Mutational analysis of a nanobody designed against a VOC domain-containing protein

The target was a VOC domain-containing protein, a member of the vicinal oxygen chelate superfamily. The site addressed by the binder consisted mainly of β-strands and their connecting loops, where aromatic and aliphatic side chains lay among charged ones.

Target sequence: MRVHRIIANLSVPDIEAARSFYEGFLGLGEEFSLGWVARFTSAEAGGCVQLVTADATSPEDSVASVLVDDVESAYAEALRLGYEIVRPLTTEEWGVHRFLVRAPDGNVLNFVEHPN

The starting design was a 121-residue nanobody with this sequence: QVQLQESGGGLVQAGGSLRLSCTTSGFTSSDGIVSWFRQAPGEEREFVGAIEGPSGRTDYADSVKGRFTISRDNAKNTFYLQMNSLKTEDTAVYYCARYFFPGRDIFFDVWGQGTQVTVSS

The two are predicted to dock like this:
Amino acid sequence: MRVHRIIANLSVPDIEAARSFYEGFLGLGEEFSLGWVARFTSAEAGGCVQLVTADATSPEDSVASVLVDDVESAYAEALRLGYEIVRPLTTEEWGVHRFLVRAPDGNVLNFVEHPN
Amino acid sequence: QVQLQESGGGLVQAGGSLRLSCTTSGFTSSDGIVSWFRQAPGEEREFVGAIEGPSGRTDYADSVKGRFTISRDNAKNTFYLQMNSLKTEDTAVYYCARYFFPGRDIFFDVWGQGTQVTVSS
Repeated sequence: MRVHRIIANLSVPDIEAARSFYEGFLGLGEEFSLGWVARFTSAEAGGCVQLVTADATSPEDSVASVLVDDVESAYAEALRLGYEIVRPLTTEEWGVHRFLVRAPDGNVLNFVEHPN
Repeated sequence: QVQLQESGGGLVQAGGSLRLSCTTSGFTSSDGIVSWFRQAPGEEREFVGAIEGPSGRTDYADSVKGRFTISRDNAKNTFYLQMNSLKTEDTAVYYCARYFFPGRDIFFDVWGQGTQVTVSS
């Protein structure tokens, strides 16, 4: 597999309070901002971060998404190496293939094959 | 395969109104976020506004706030950008993008091909 992109999911207490750093200092452009989640990107350089406010969902939510060219190969290799699978390889109802793996350091990563 | 198609662009006089549509095929849920962007010739792409599908929560760029409204029709799997009080500086190609978030994981965004809006004085 090859990793094409990593998108960090950063927890922040308040997205609007954080905006001056990510949009101002980093110069990233907003793709959306809806109070509990925002995405900022560098259209030219491909840099991307997602900001998420405190969330009552799961402590096993990923801290980053890893966009790969061959998610089935990545999944097979993760199993072969004995990494902890937090969520098995699944096709979401809109056609995206992904799985969650816990790295040895405890961070959960979302491995995603980007369809286009 | 999820695909987006914008429609409703055209020529309109300043002060007029226009409604753009963003229709999703290959997927029927109201989940996710739809964002509208625009790009004028020689300019960088500019955020216009966004709506969170389930809640209907919206956000708008300052340049269009109070003039543009994003809405949805779940039965038609379509999101709308209602543009009122149009100005010549609103002339651009308008794009929609749709984002899907299972939990806090970003993994998929899809973009339309764009629709031209031209505002004449």

Residues were numbered sequentially along each chain, not by an antibody scheme. Binding was never measured, and all structures and outcomes came from computational prediction. Each candidate was made by mutating the running best, initially the starting design.

The first candidate carried Phe101→Tyr in CDR3, where the phenylalanine had rested against target Phe32. After this mutation, the predicted affinity for the target was higher, and the candidate became the running best. Tyr101 lay against target Trp36 instead, and the backbone of binder Ile106 gained hydrogen bonds to target Arg39 and Gln50. The new hydroxyl made no evident hydrogen bond to the target, so the benefit may have come from better seating of the loop.

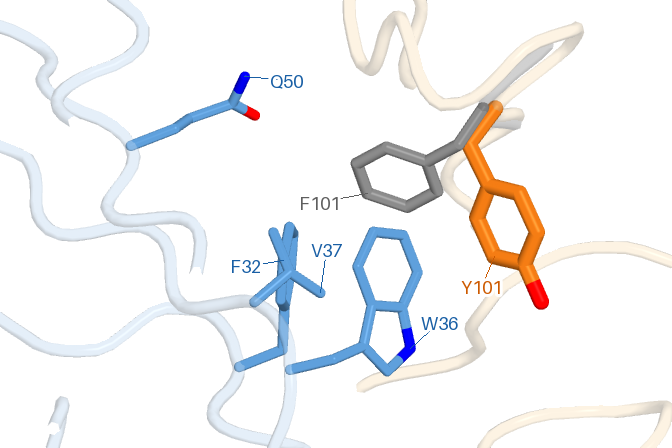
Phe101→Tyr with target Phe32, Trp36, Val37 and Gln50, showing the old side chain in gray, the new one in orange and target residues in blue. Dashes in these pictures mark polar contacts in a single prediction; the text follows the consensus of the predictions, so the two can differ.

Ile106→Val shortened a CDR3 side chain that had touched target Phe32, Val37 and Gln50. Benchmarked against the running best, the variant ranked about equally for predicted binding and was not adopted. Valine kept the Phe32 contact and both backbone hydrogen bonds, suggesting that the lost packing against Val37 and Gln50 mattered little here.

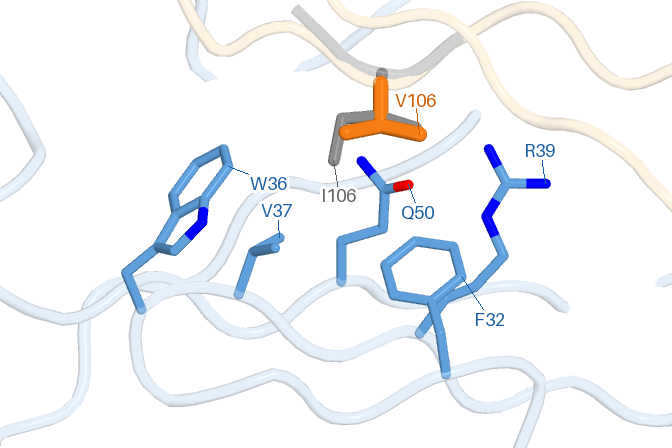
Ile106→Val with target Phe32, Trp36, Val37, Arg39 and Gln50.

The next candidate combined Ile33→Thr + Asp59→Thr + Asp105→Glu. In CDR1, Ile33 had contacted target Phe32 and Leu34; in CDR2, Asp59 had sat near target Glu30; and in CDR3, Asp105 had formed a salt bridge with target Arg98. The combination appeared highly detrimental to predicted binding and was discarded. No reliable complex emerged. Reduced nonpolar packing or a displaced carboxylate could have been responsible, but the effects could not be separated.

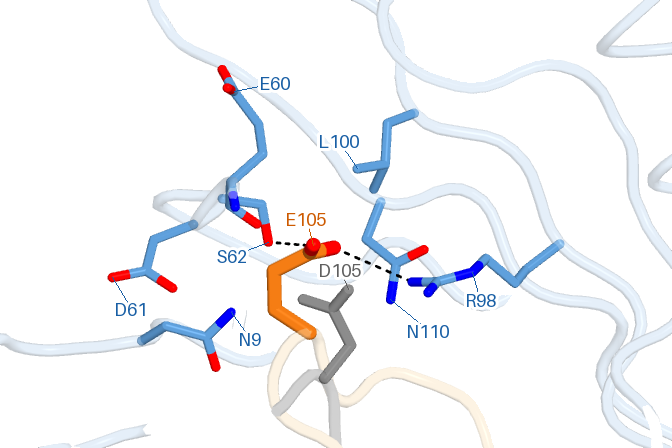
Asp105→Glu with nearby target residues, including Ser62, Arg98 and Asn110.

Phe100→Glu replaced a CDR3 ring that had leaned on target Trp94. The variant was predicted to lose much of its affinity and was dropped. It could not be placed on the target with confidence, plausibly because a carboxylate is costly to remove from water and a poor partner for an indole ring.

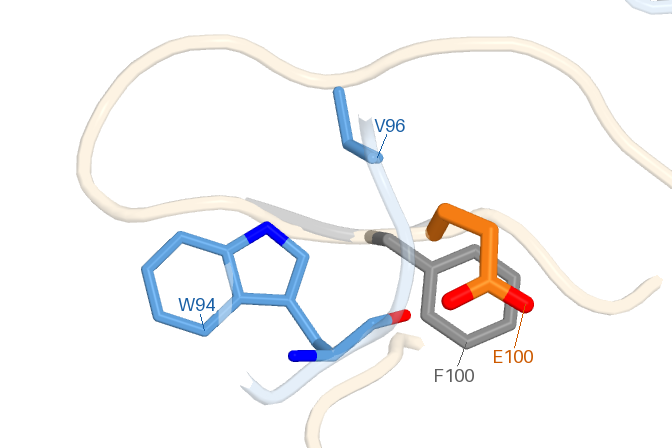
Phe100→Glu with target Trp94 and Val96.

Ile33→Asp changed the CDR1 residue that had lain against target Phe32 and Leu34. For this variant, modelled binding deteriorated sharply, and the running best stood. Its position on the target was uncertain, probably because a short, charged side chain could not cover two hydrophobic residues as isoleucine had.

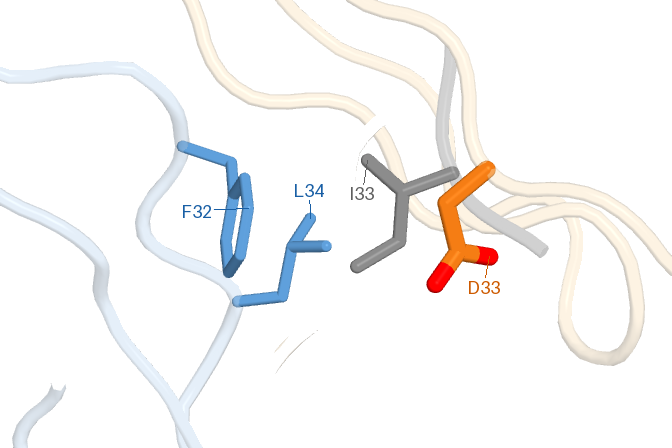
Ile33→Asp, laid onto the earlier design's pose, with target Phe32 and Leu34.

Phe100→Leu exchanged the ring beside target Trp94 for an aliphatic side chain. The mutation was expected to leave the nanobody about as able to bind the target, and it was not carried forward. Leucine still reached Trp94, although binder Ile106 lost its packing against target Gln50. Nonpolar contact thus seemed sufficient at position 100, even without an aromatic ring.

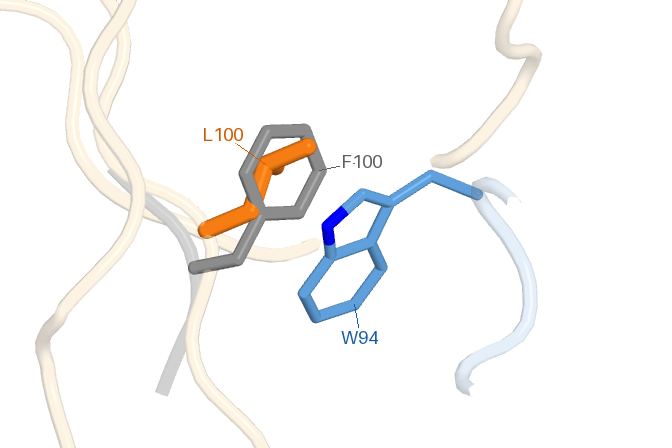
Phe100→Leu with target Trp94.

Asp59→Asn + Tyr101→Ala + Asp109→Ser altered the CDR2 acid near target Glu30, the CDR3 ring against target Trp36, and a CDR3 acid paired with target Arg39. After these mutations, the computed affinity was far lower, and the candidate was rejected. No dependable binding mode was found. Losing both the aromatic contact and the salt bridge may have outweighed any relief of repulsion at position 59, although no mutation was isolated.

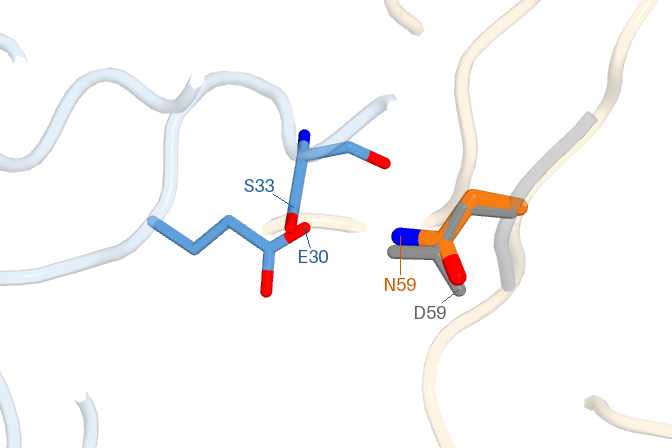
Asp59→Asn, superimposed on the earlier design's pose, with target Glu30 and Ser33.

Phe100→Tyr added a hydroxyl to the ring that had contacted target Trp94. Compared with the running best, the variant ranked lower for predicted binding and was set aside. Tyrosine still touched Trp94, but packing was lost between binder Pro102 and target Glu92, and between binder Ile106 and target Gln50. The latter loss had been tolerated with leucine, so the penalty more likely reflected the added polarity or a small disturbance around Pro102.

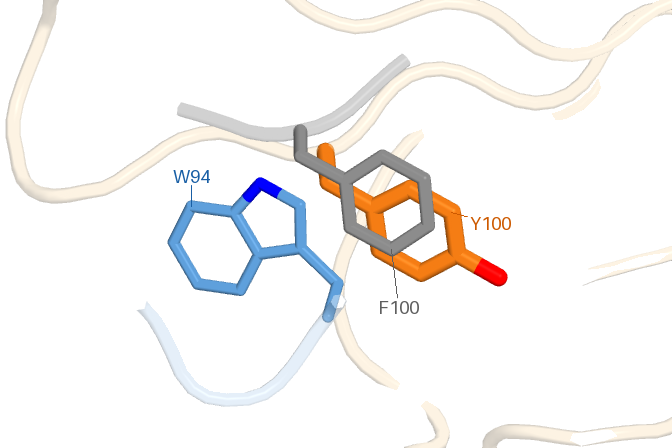
Phe100→Tyr with target Trp94.

Tyr99→His affected a CDR3 residue that had hydrogen-bonded to target Glu31 and nestled against target Glu31, Phe32 and Arg39. In the prediction, it appeared strongly detrimental to binding, so Tyr99 was retained. The variant had no well-defined placement. The smaller imidazole presumably could not reproduce both the reach of the hydroxyl and the packing of the tyrosine ring.

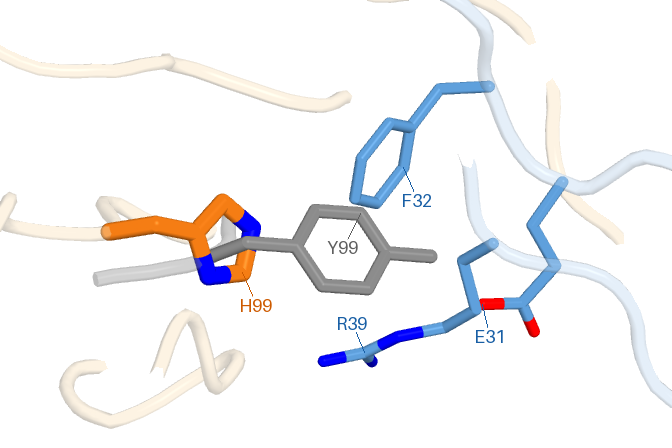
Tyr99→His with target Glu31, Phe32 and Arg39.

Asp59→Tyr put a neutral aromatic residue in place of the CDR2 acid that had been close to target Glu30. The variant was expected to lose a great deal of affinity and was not kept. It gave no trustworthy complex, despite removing a like-charge pair. The contacts did not explain this result, though the bulk of tyrosine may have contributed.

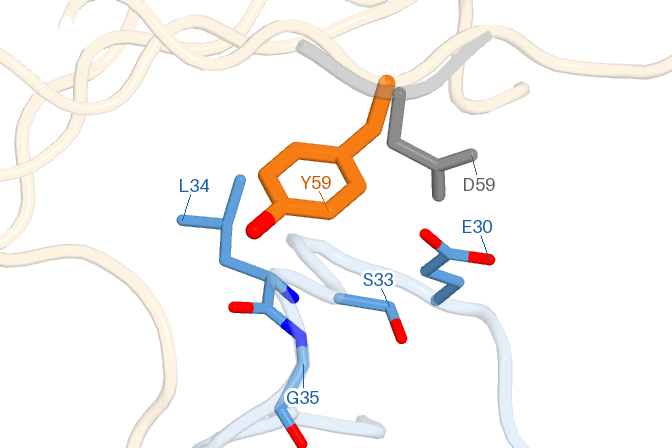
Asp59→Tyr, laid onto the earlier design's pose, with target Glu30, Ser33, Leu34 and Gly35.

Phe107→Lys replaced a CDR3 ring that, in the running best, had sat against target Val96, Arg98 and Val112. For this candidate, predicted binding deteriorated greatly, and the mutation was discarded. The arrangement of the two proteins was left unresolved. A positive charge was probably ill suited to a position bordered by two valines and an arginine.

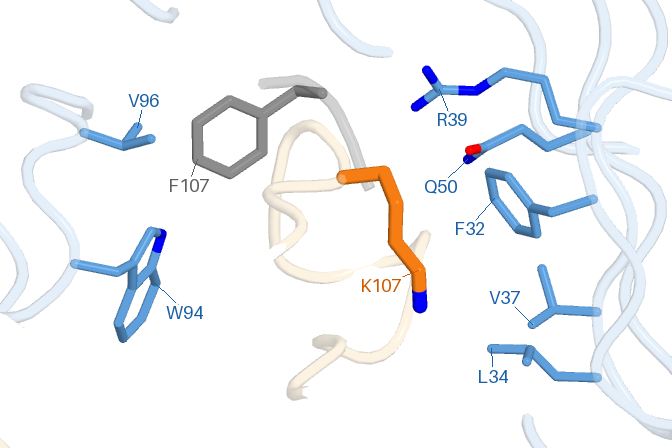
Phe107→Lys with target residues including Phe32, Arg39, Trp94 and Val96.

Ser35→Ala + Asp59→Glu + Phe100→Trp spanned all three CDRs. Ser35 had hydrogen-bonded to the backbone of target Glu31, Asp59 had neighboured target Glu30, and Phe100 had touched target Trp94. Together the mutations were predicted to leave the nanobody far less able to bind, and none was adopted. No convincing interface formed. The missing hydroxyl, the longer acid and the larger ring were all possible causes.

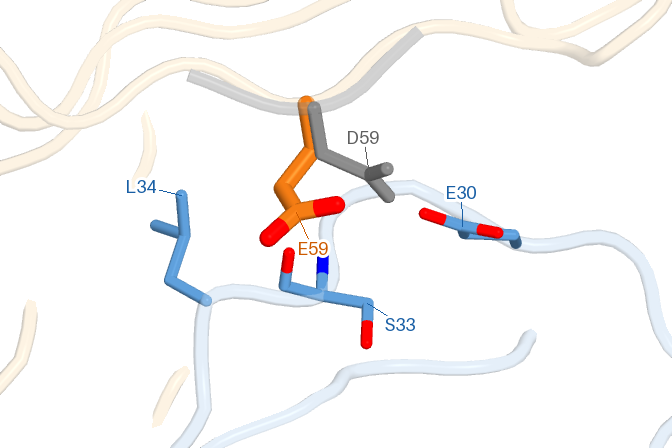
Asp59→Glu, overlaid on the earlier design's pose, with target Glu30, Ser33 and Leu34.

Asp105→Ser changed the CDR3 residue that had paired with target Arg98, hydrogen-bonded to target Ser62 and touched target Asn110. After this mutation, the predicted affinity was much lower, and the running best was unchanged. The nanobody could not be positioned reliably. Because serine can form hydrogen bonds but not a salt bridge, the result suggested that Arg98 needed an acidic partner.

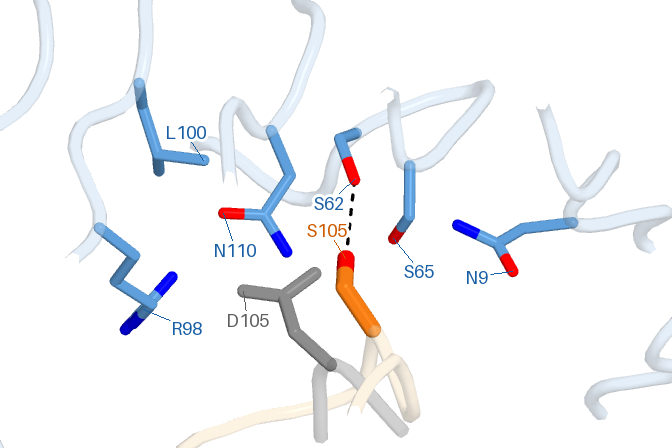
Asp105→Ser with target residues including Ser62, Arg98 and Asn110.

Asp109→Trp replaced the CDR3 acid that had formed a salt bridge with target Arg39. Benchmarked against the running best, the variant ranked far lower for predicted binding and was dropped. No credible complex resulted, probably because a bulky, neutral ring could not balance the charge of the arginine.

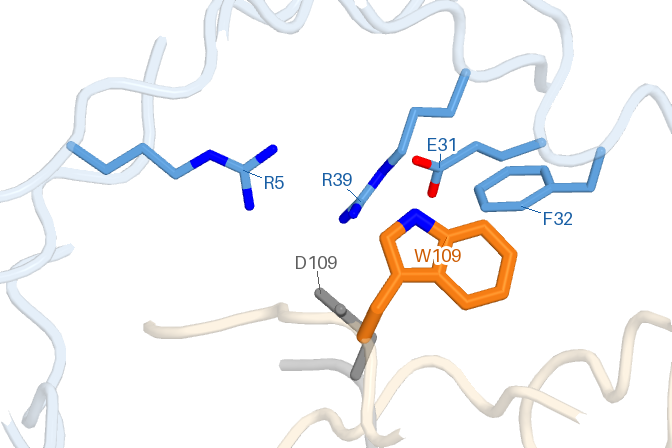
Asp109→Trp, laid onto the earlier design's pose, with target Arg5, Glu31, Phe32 and Arg39.

Pro102→Arg + Asp105→Leu + Phe107→Asp changed three CDR3 residues that had all contacted target Arg98. Pro102 had also touched target Glu92 and Trp94, Asp105 target Ser62 and Asn110, and Phe107 target Val96 and Val112. The combination appeared highly beneficial to predicted binding and became the running best. Binder Asp107 now formed the salt bridge with Arg98, hydrogen-bonded to Asn110 and touched Val112. Leu105 lay against target Leu100, while Arg102 formed a salt bridge with target Glu92 despite approaching the like charge of Arg98.

The acidic partner of target Arg98 had in effect moved from binder position 105 to 107, which could explain why losing Asp105 was tolerated here but not in the serine variant. None of the three mutations was tried alone, so the gain could be assigned only to the set.

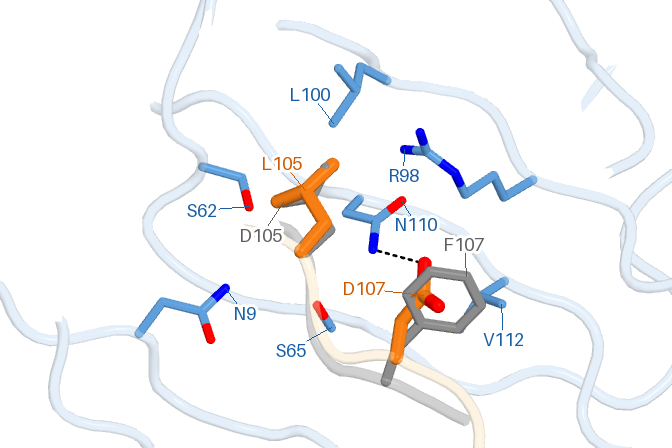
Asp105→Leu + Phe107→Asp with target residues including Arg98, Leu100, Asn110 and Val112.

Arg57→Gly + Arg104→Glu + Ile106→Leu was made on this new background. Arg57 in CDR2 had touched target Leu34 and hydrogen-bonded to its backbone. Arg104 in CDR3 had lain against target Trp36 and Val52 and paired with target Asp61, while Ile106 had contacted target Phe32 and Val37. The variant was predicted to lose much of its affinity and was rejected. Its binding mode was uncertain. Charge reversal beside target Asp61 was a plausible cause, but the other two mutations could not be excluded.

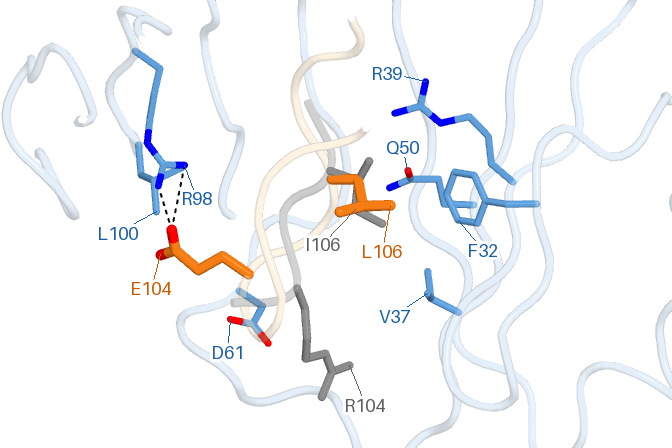
Arg104→Glu + Ile106→Leu with target residues including Phe32, Val37, Gln50 and Asp61.

Ile106→Val was then tried in the remodelled loop, where isoleucine had touched target Phe32 and Val37. For this variant, predicted binding improved, and it became the running best. Valine kept the Phe32 contact and the backbone hydrogen bonds to target Arg39 and Gln50, and binder Glu44 no longer lay close to target Glu44. That separation had also occurred without benefit in Phe100→Leu, so the contacts did not clearly explain the gain; the altered loop may have accommodated the smaller residue better.

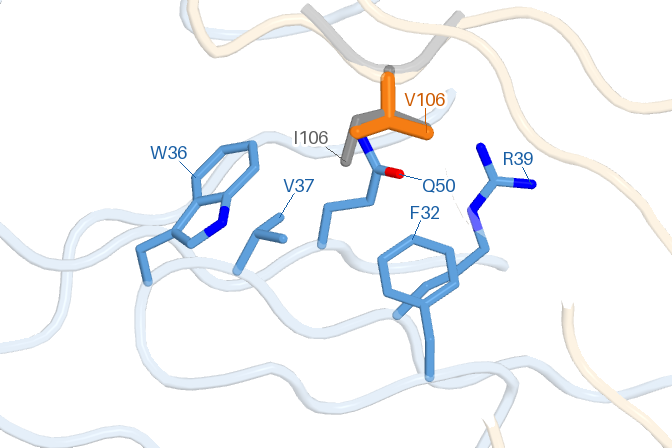
Ile106→Val with target Phe32, Trp36, Val37, Arg39 and Gln50.

Ile33→Tyr enlarged the CDR1 side chain that had contacted target Phe32 and Leu34. The mutation was expected to leave the nanobody far less able to bind and was not kept. Tyrosine touched only Leu34, and the nanobody shifted: its Ser35 lost the hydrogen bond to target Glu31, and its framework Phe47 left target Glu30 and Glu31. The ring was probably too large for the space.

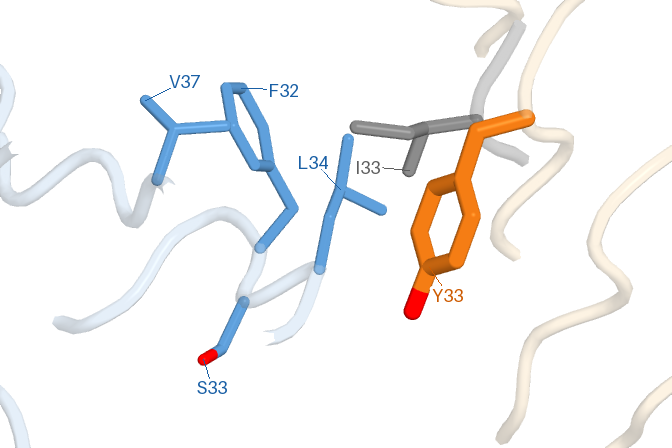
Ile33→Tyr with target Phe32, Ser33, Leu34 and Val37.

The best design overall carried Phe101→Tyr + Pro102→Arg + Asp105→Leu + Ile106→Val + Phe107→Asp. It ranked far above the start for predicted binding, and its interface was modelled with confidence.

Final sequence: QVQLQESGGGLVQAGGSLRLSCTTSGFTSSDGIVSWFRQAPGEEREFVGAIEGPSGRTDYADSVKGRFTISRDNAKNTFYLQMNSLKTEDTAVYYCARYFYRGRLVDFDVWGQGTQVTVSS

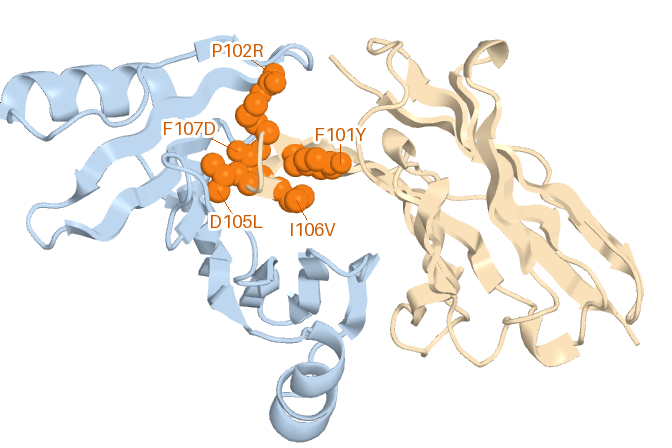
The whole final complex, with the target in pale blue, the binder in pale orange and side chains that differ from the start as orange spheres.

Overall, the predictions favored an interface carried by CDR3, with charges matched to the target. The preferred binder placed Asp107 against target Arg98, Asp109 against target Arg39, Arg102 against target Glu92 and Arg104 against target Asp61; leucine at 105 was favored in a set that supplied another acid for Arg98. The predictions also favored tyrosines at binder positions 99 and 101, phenylalanine or leucine at 100 against target Trp94, valine at 106 in the remodelled loop, and isoleucine at 33 against target Phe32 and Leu34. They disfavored negative charge or extra bulk at 33, polar groups at 100, histidine at 99, lysine at 107, tyrosine at 59, and leaving either target Arg39 or Arg98 without an acidic partner.